# Mutating a nanobody against RaiA

The target is ribosome-associated translation inhibitor RaiA from a Gemmatimonadota bacterium.

Target sequence: MRVQFAARRCSVPDSIRERAEELVGALSRFDGRMSSADVVFEEDKRVQKVEVILHIDGASPVVASAEDGEFRVALDRVVDRAARMLRRARSRASDHKAPSVSSRGDLPE

Starting nanobody, numbered sequentially along the chain: QVQLQESGGGLVQAGGSLRLSCAASGSISNIRMMGWYRQAPGKEREFVAGIFKYGFISYADSVKGRFTISRDNDTVYLQMNSLKPEDTAVYYCAALKLLDGGGDEQQYYWGQGTQVTVSS

Co-folded model of the target and the binder:
């Protein structure tokens, strides 16, 4: 899986980029159709933000975001969140969800 | 809440072009992606194209080089060129928000769908 990085208003140490490539790359184990990921590092004052966009062939992309005072912690958190979203998306994939009138809950949101 | 209003579907001959539009309104300040999905009869809904908060763009392999997604403010467009019969589907505009600004919950909002039919 290809992992691409961007940094907005910050610089990212090589060790963090290497950790990101390893951890984000491993997310492909949740879905073999995952073709690439974009990882965005952003700093706003003392807040370090990490966002991950996972591109999955034939499925909805997964977007996860996390923040912390350190990029390493934010990165670990965003990877954990993305993994949970991927597991949840697999559960919903067995539900043929087309935009239609809801059968029990509310109308499609 | 996000409301999505689509337009631009129709019938076209193979090799032709169509342009879809989707206007977003409501609580649109935290949308992470706007894009297009499609669903052919008897098939699962599939991702077509998306434009993300930071300007990243993604296409399904089946439409690369033929479709172009773009955004002007709160409106997203899909220019569809060199259309093929296999592009026939209902096309849905989608918007993605993160429910808690960064948590592990995300919410998709959907348009009503617009039919695109490509005759051979």
């Amino acid at each position: 899986m290809r992992v691409q990085f961007a940094a907005r208003r910050c610089s990212v140490p090589d060790s963090i980029r290497e950790r990101a490539e390893e951890l984000v790359g491993a997310l492909s184990r949740f879905d073999g159709r995952m073709s690439s990921a974009d990882v965005v590092f952003e700093e706003d004052k003392r807040v370090q933000k990490v966002e991950v966009i996972l591109h999955i062939d034939g499925a909805s992309p997964v977007v996860a975001s996390a923040e912390d005072g350190e990029f390493r912690v934010a990165l670990d958190r965003v990877v954990d969140r993305a993994a949970r979203m991927l597991r949840r998306a697999r559960s919903r994939a067995s539900d043929h969800k087309a935009p239609s009138v809801s059968s029990r809950g509310d109308l499609p949101e | 809440q996000v409301q999505l209003q689509e337009s631009g579907g129709g019938l076209v001959q193979a090799g032709g072009s169509l342009r879809l539009s989707c206007a977003a309104s409501g609580s649109i300040s935290n949308i992470r992606m706007m894009g297009w999905y499609r669903q052919a009869p008897g098939k699962e809904r599939e991702f077509v194209a998306g434009i993300f908060k930071y300007g990243f763009i993604s296409y399904a392999d089946s439409v690369k080089g033929r479709f172009t997604i773009s955004r002007d403010n709160d409106t997203v467009y899909l220019q569809m060129n060199s259309l093929k019969p296999e592009d026939t589907a209902v096309y849905y505009c989608a918007a993605l928000k993160l429910l808690d600004g960064g948590g592990d919950e995300q919410q998709y909002y959907w348009g009503q769908g617009t039919q695109v039919t490509v005759s051979s």

All structures and outcomes here come from computation rather than laboratory measurement.

Trial 1. L99V and G103D, both in CDR3, give a better predicted binder, which becomes the baseline. Position 99 has no steady target contact before or after, and D103 only grazes target M85. Nearby, binder D104 moves its salt bridge from target R88 to R81. Extra negative charge may suit this arginine-rich helix, but neither mutation can be credited separately.

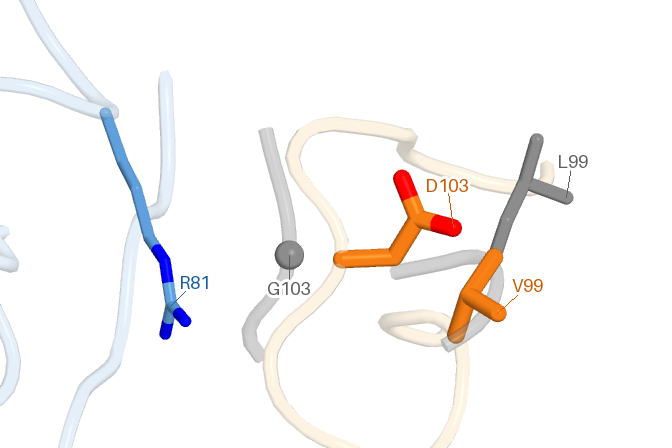
L99V and G103D with target R81, showing old side chains in gray, new ones in orange and the target in blue. These views use one predicted model apiece and draw its polar contacts as dashes; the text goes by what most predictions agree on, which may be fewer bonds.

Trial 2. F52V in CDR2 is predicted to be deleterious. The phenylalanine lies against target I53, H55, P61 and V63, whereas valine reaches only I53, and the nanobody shifts. This largely hydrophobic patch probably needs the broader side chain to cover it.

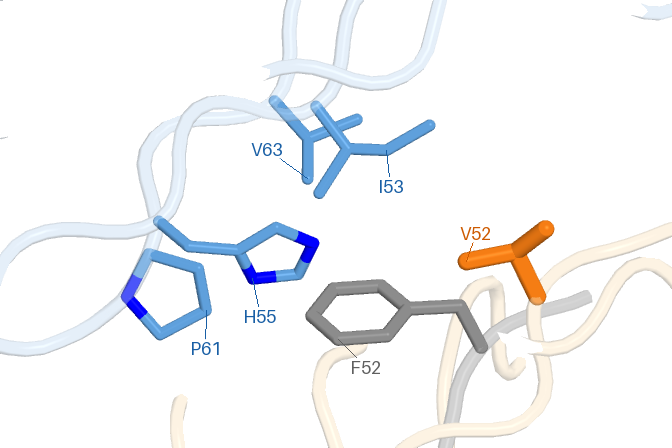
F52V with target I53, H55, P61 and V63.

Trial 3. L96G in CDR3 makes a poorer predicted binder. Leucine rests on target V63, in a strand, and glycine loses that contact. The pose shifts, and framework Y37 loses its hydrogen bond to target S60. The leucine may help seat the wider interface.

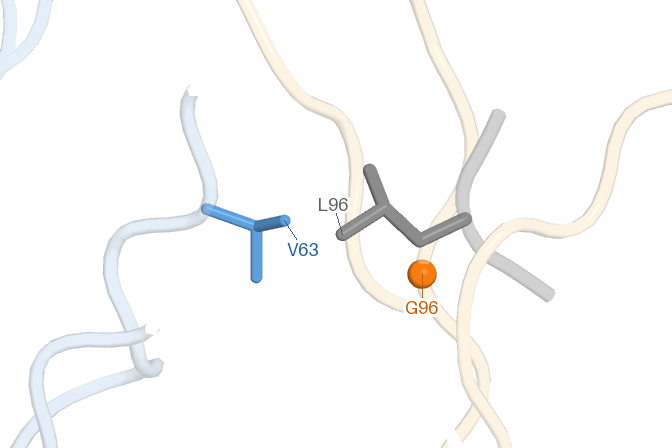
L96G with target V63.

Trial 4. At the same position, L96E is predicted to be deleterious. Glutamate still touches target V63, yet the nanobody shifts in a similar way. Contact alone seems insufficient, plausibly because burying a charge against valine is costly.

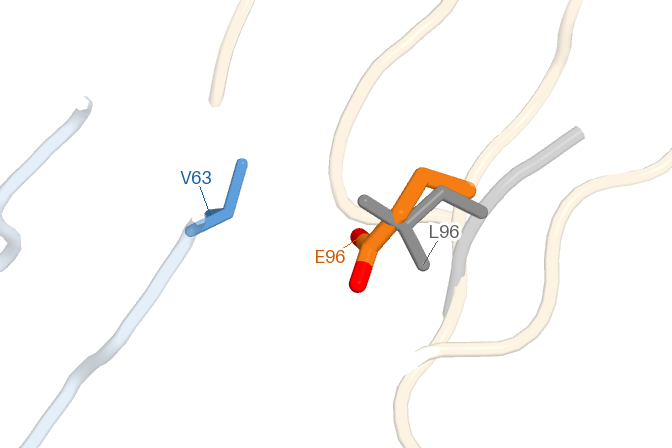
L96E with target V63.

Trial 5. With Q106W in CDR3, the design is a poorer predicted binder. Both residues hydrogen-bond to the backbone of target V63, but tryptophan leans on V63 where glutamine meets target M85. The nanobody adopts a different pose, suggesting that the bulky ring does not fit the original arrangement.

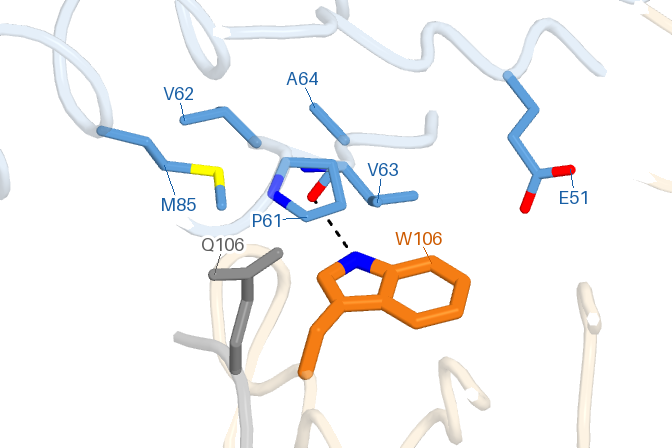
Q106W with target E51, P61, V62, V63, A64 and M85.

Trial 6. R32K in CDR1 and G102N in CDR3 are together predicted to be deleterious. Lysine keeps arginine's salt bridge to target E51 and its contact with V63, while binder position 102 makes no lasting contact either way. The pose shifts, but the local contacts do not explain the loss or single out either mutation.

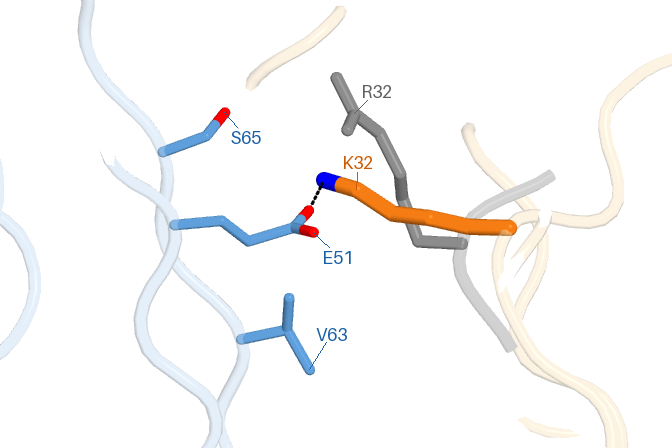
R32K with target E51, V63 and S65.

Trial 7. Combining Y54W in CDR2 with G102R yields a poorer predicted binder. Tryptophan stays against target R8 and V40 but lacks tyrosine's hydrogen bond to E42. Binder R102 finds no steady partner, and the pose moves. The missing bond, the added positive charge or both could be responsible.

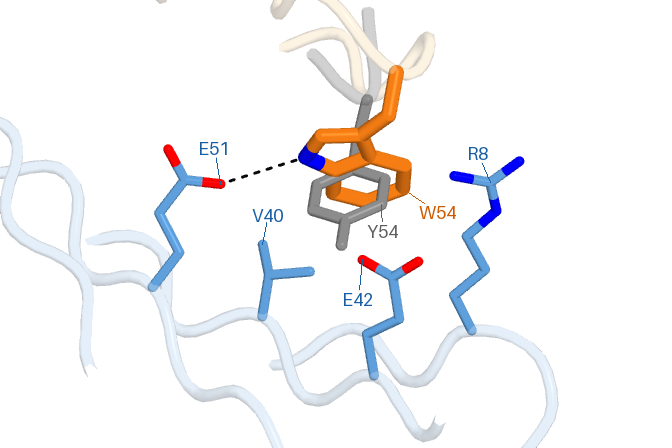
Y54W with target R8, V40, E42 and E51.

Trial 8. R32Q is predicted to be strongly deleterious. Arginine forms a salt bridge with target E51 and touches V63, whereas uncharged glutamine merely brushes E51, and the nanobody shifts. This baseline appears to depend on a positive charge facing that glutamate.

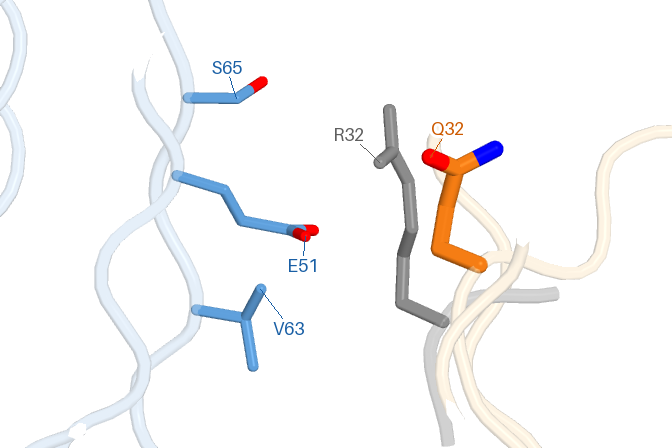
R32Q with target E51, V63 and S65.

Trial 9. K53R in CDR2 produces a far better predicted binder and is carried into the baseline. Lysine has no stable target contact, but arginine forms salt bridges with target E42 and E51, both in strands. Since the charge is unchanged, the gain probably comes from arginine's reach and its broad guanidinium group, which can engage neighboring carboxylates.

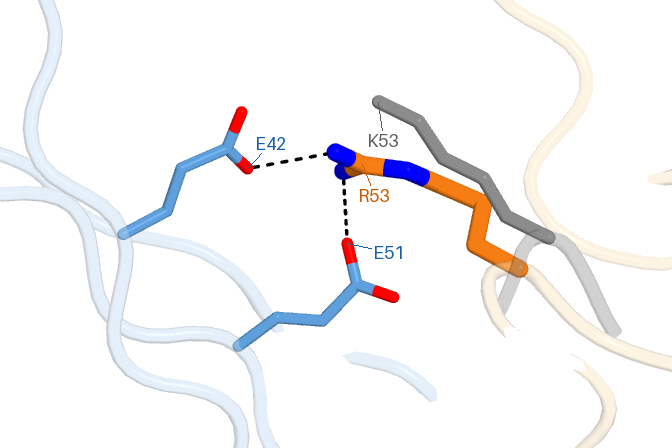
K53R with target E42 and E51.

Trial 10. F56I in CDR2 is predicted to be beneficial and joins the baseline. Phenylalanine touches target A6, D38, V40 and I53, of which isoleucine keeps only D38 and I53. The smaller, branched side chain may fit more comfortably, though the contacts alone do not explain the gain.

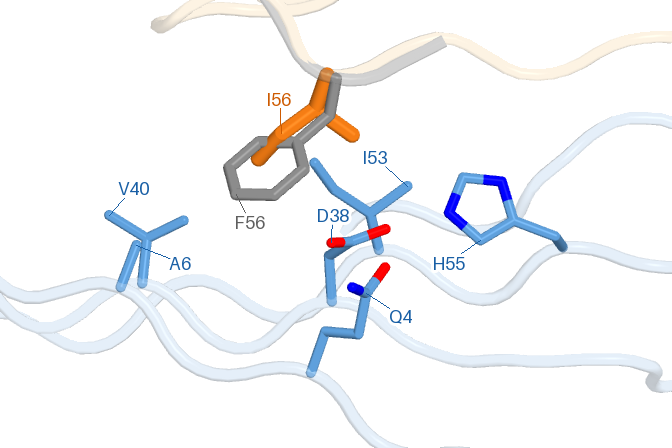
F56I with target Q4, A6, D38, V40, I53 and H55.

Trial 11. Y54R and S58P, both in CDR2, make a far poorer predicted binder. In the baseline, binder Y54 hydrogen-bonds to target E42 and binder S58 to target H55. The mutant cannot be placed reliably, so its contacts are unknown. Arginine might be repelled by target R8, while proline removes a hydroxyl and could distort the backbone.

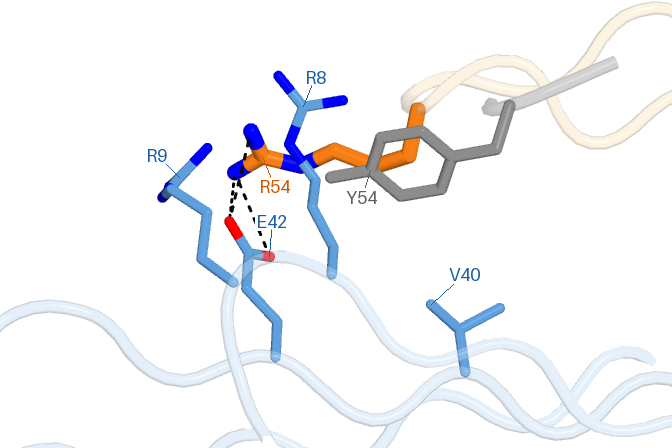
Y54R with target R8, R9, V40 and E42.

Trial 12. E105I in CDR3 is predicted to be neutral, so the baseline stands. Glutamate's salt bridge to target R81 disappears, and isoleucine finds no lasting partner. The backbone of binder G102 gains a hydrogen bond to that arginine, which may compensate.

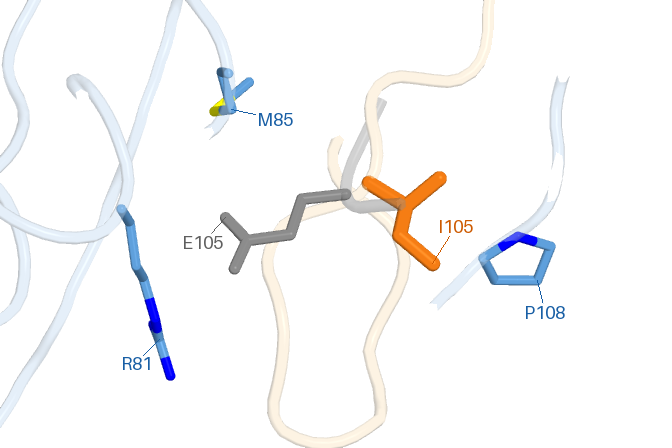
E105I with target R81, M85 and P108.

Trial 13. The CDR3 pair L98Y and D104G is predicted to be deleterious. Leucine touches target V63 and S65, while tyrosine leaves V63 and hydrogen-bonds to S65. Position 104 only skims the target before and after. The pose shifts and binder Q106 leaves target M85, so lost packing may outweigh the new bonds, though either mutation could be the cause.

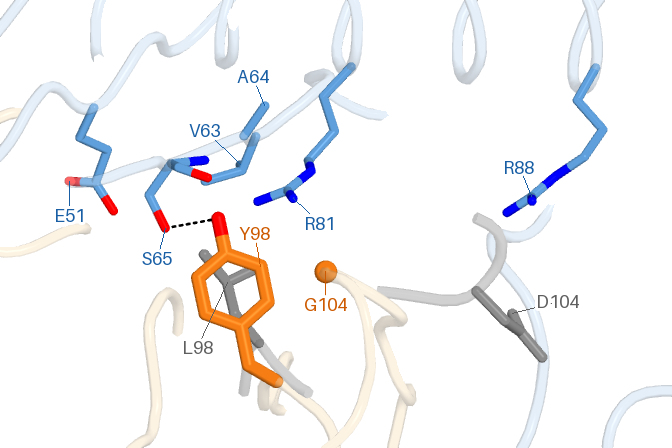
L98Y and D104G with target E51, V63, A64, S65, R81 and R88.

Trial 14. R53M gives a poorer predicted binder. Methionine is long but uncharged, and the salt bridges to target E42 and E51 give way to a glancing contact with E51. This supports the idea that position 53 benefits from charge as well as reach.

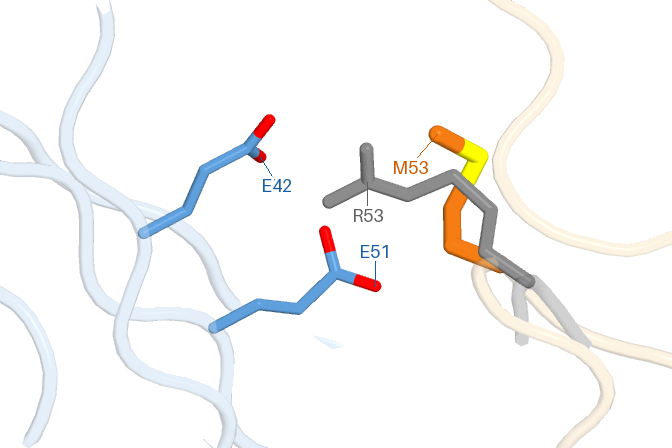
R53M with target E42 and E51.

Trial 15. Together, R53N and E105Y are predicted to be neutral and are not kept. Asparagine loses the salt bridges to target E42 and E51. In a shifted pose, tyrosine replaces glutamate's salt bridge with packing against target A64, R81 and M85, plus hydrogen bonds to R81 and the S65 backbone. These contacts may offset the loss at position 53, but E105Y is not tested alone.

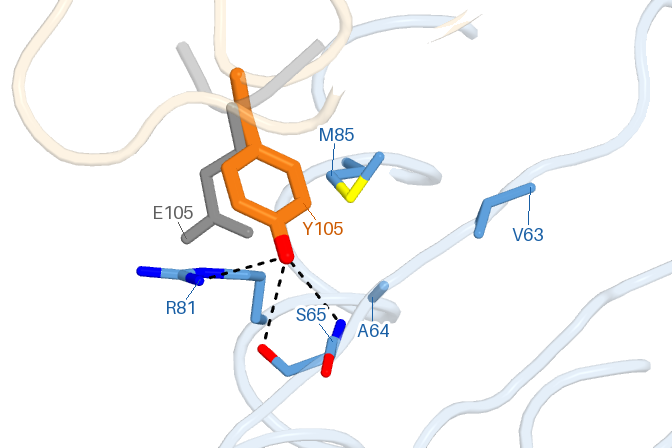
E105Y with target V63, A64, S65, R81 and M85.

Trial 16. Q106Y leaves the design a comparable predicted binder, and the baseline keeps glutamine. As the pose shifts, tyrosine trades contact with target M85 for V63 and A64 and hydrogen-bonds to S65. The exchange seems even, so the earlier tryptophan result does not rule out every aromatic residue here.

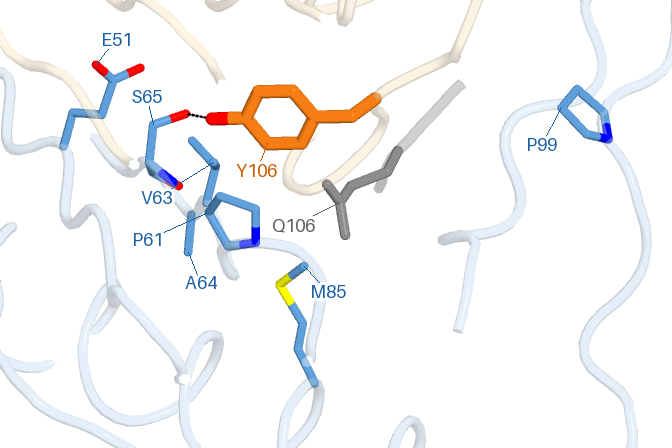
Q106Y with target residues including V63, A64, S65 and M85.

Trial 17. The predicted effect of Q107Y in CDR3 is neutral, and it is not carried forward. Glutamine has no regular partner, while tyrosine reaches target L107. That residue lies near the end of the chain, where flexibility may limit the value of a contact.

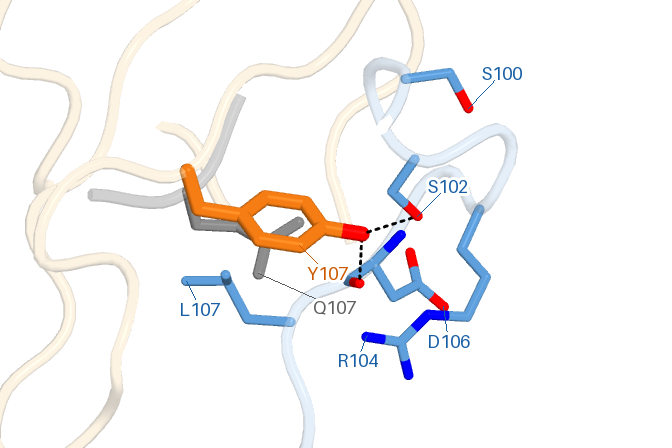
Q107Y with target S100, S102, R104, D106 and L107.

Trial 18. L98K is predicted to be neutral, leaving the baseline unchanged. Lysine gives up leucine's contacts with target V63 and S65. In the shifted pose, binder R32 takes up both but loses its salt bridge to target E51. That loss may be tolerable because binder R53 also pairs with this glutamate.

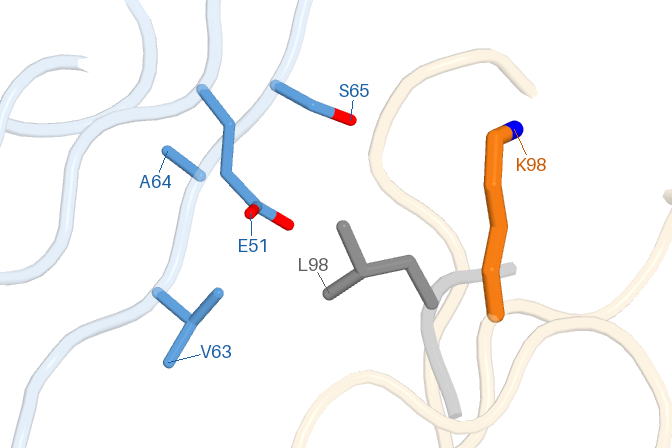
L98K with target E51, V63, A64 and S65.

The best design overall comes from trial 10. It carries K53R, F56I, L99V and G103D, has a confidently modelled interface and is a far better predicted binder than the starting nanobody.

Final sequence: QVQLQESGGGLVQAGGSLRLSCAASGSISNIRMMGWYRQAPGKEREFVAGIFRYGIISYADSVKGRFTISRDNDTVYLQMNSLKPEDTAVYYCAALKLVDGGDDEQQYYWGQGTQVTVSS

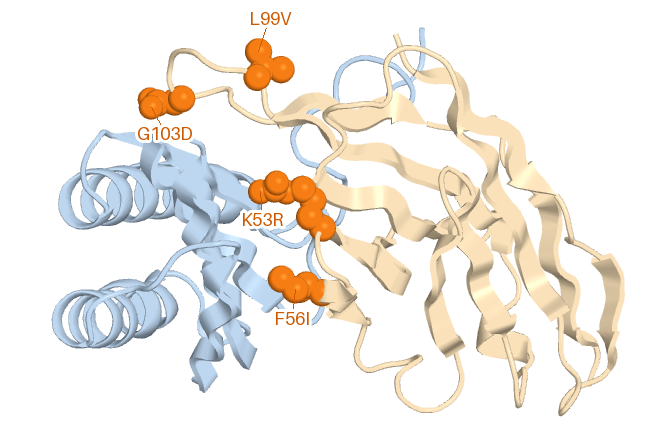
The final complex, with the target pale blue, the binder pale orange and side chains that differ from the start as orange spheres.

Against this target, the predictions favor arginines at binder positions 32 and 53, facing the acidic patch of target E42 and E51. They also favor broad hydrophobic cover from binder F52 and L96 over target I53, P61 and V63, with isoleucine preferred to phenylalanine at position 56. Binder Y54 and S58 supply hydrogen bonds to target E42 and H55 and look worth keeping, although they are changed only in paired mutations.

Along the target helix, binder D103 and E105 pair with target R84 and R81 in the final model, but position 105 tolerates substitution, as do 98, 106 and 107 in some cases. The predictions argue against removing the charge at 32 or 53 without compensation, shrinking 52, placing glycine or glutamate at 96, putting tryptophan at 106 and combining Y54R with S58P.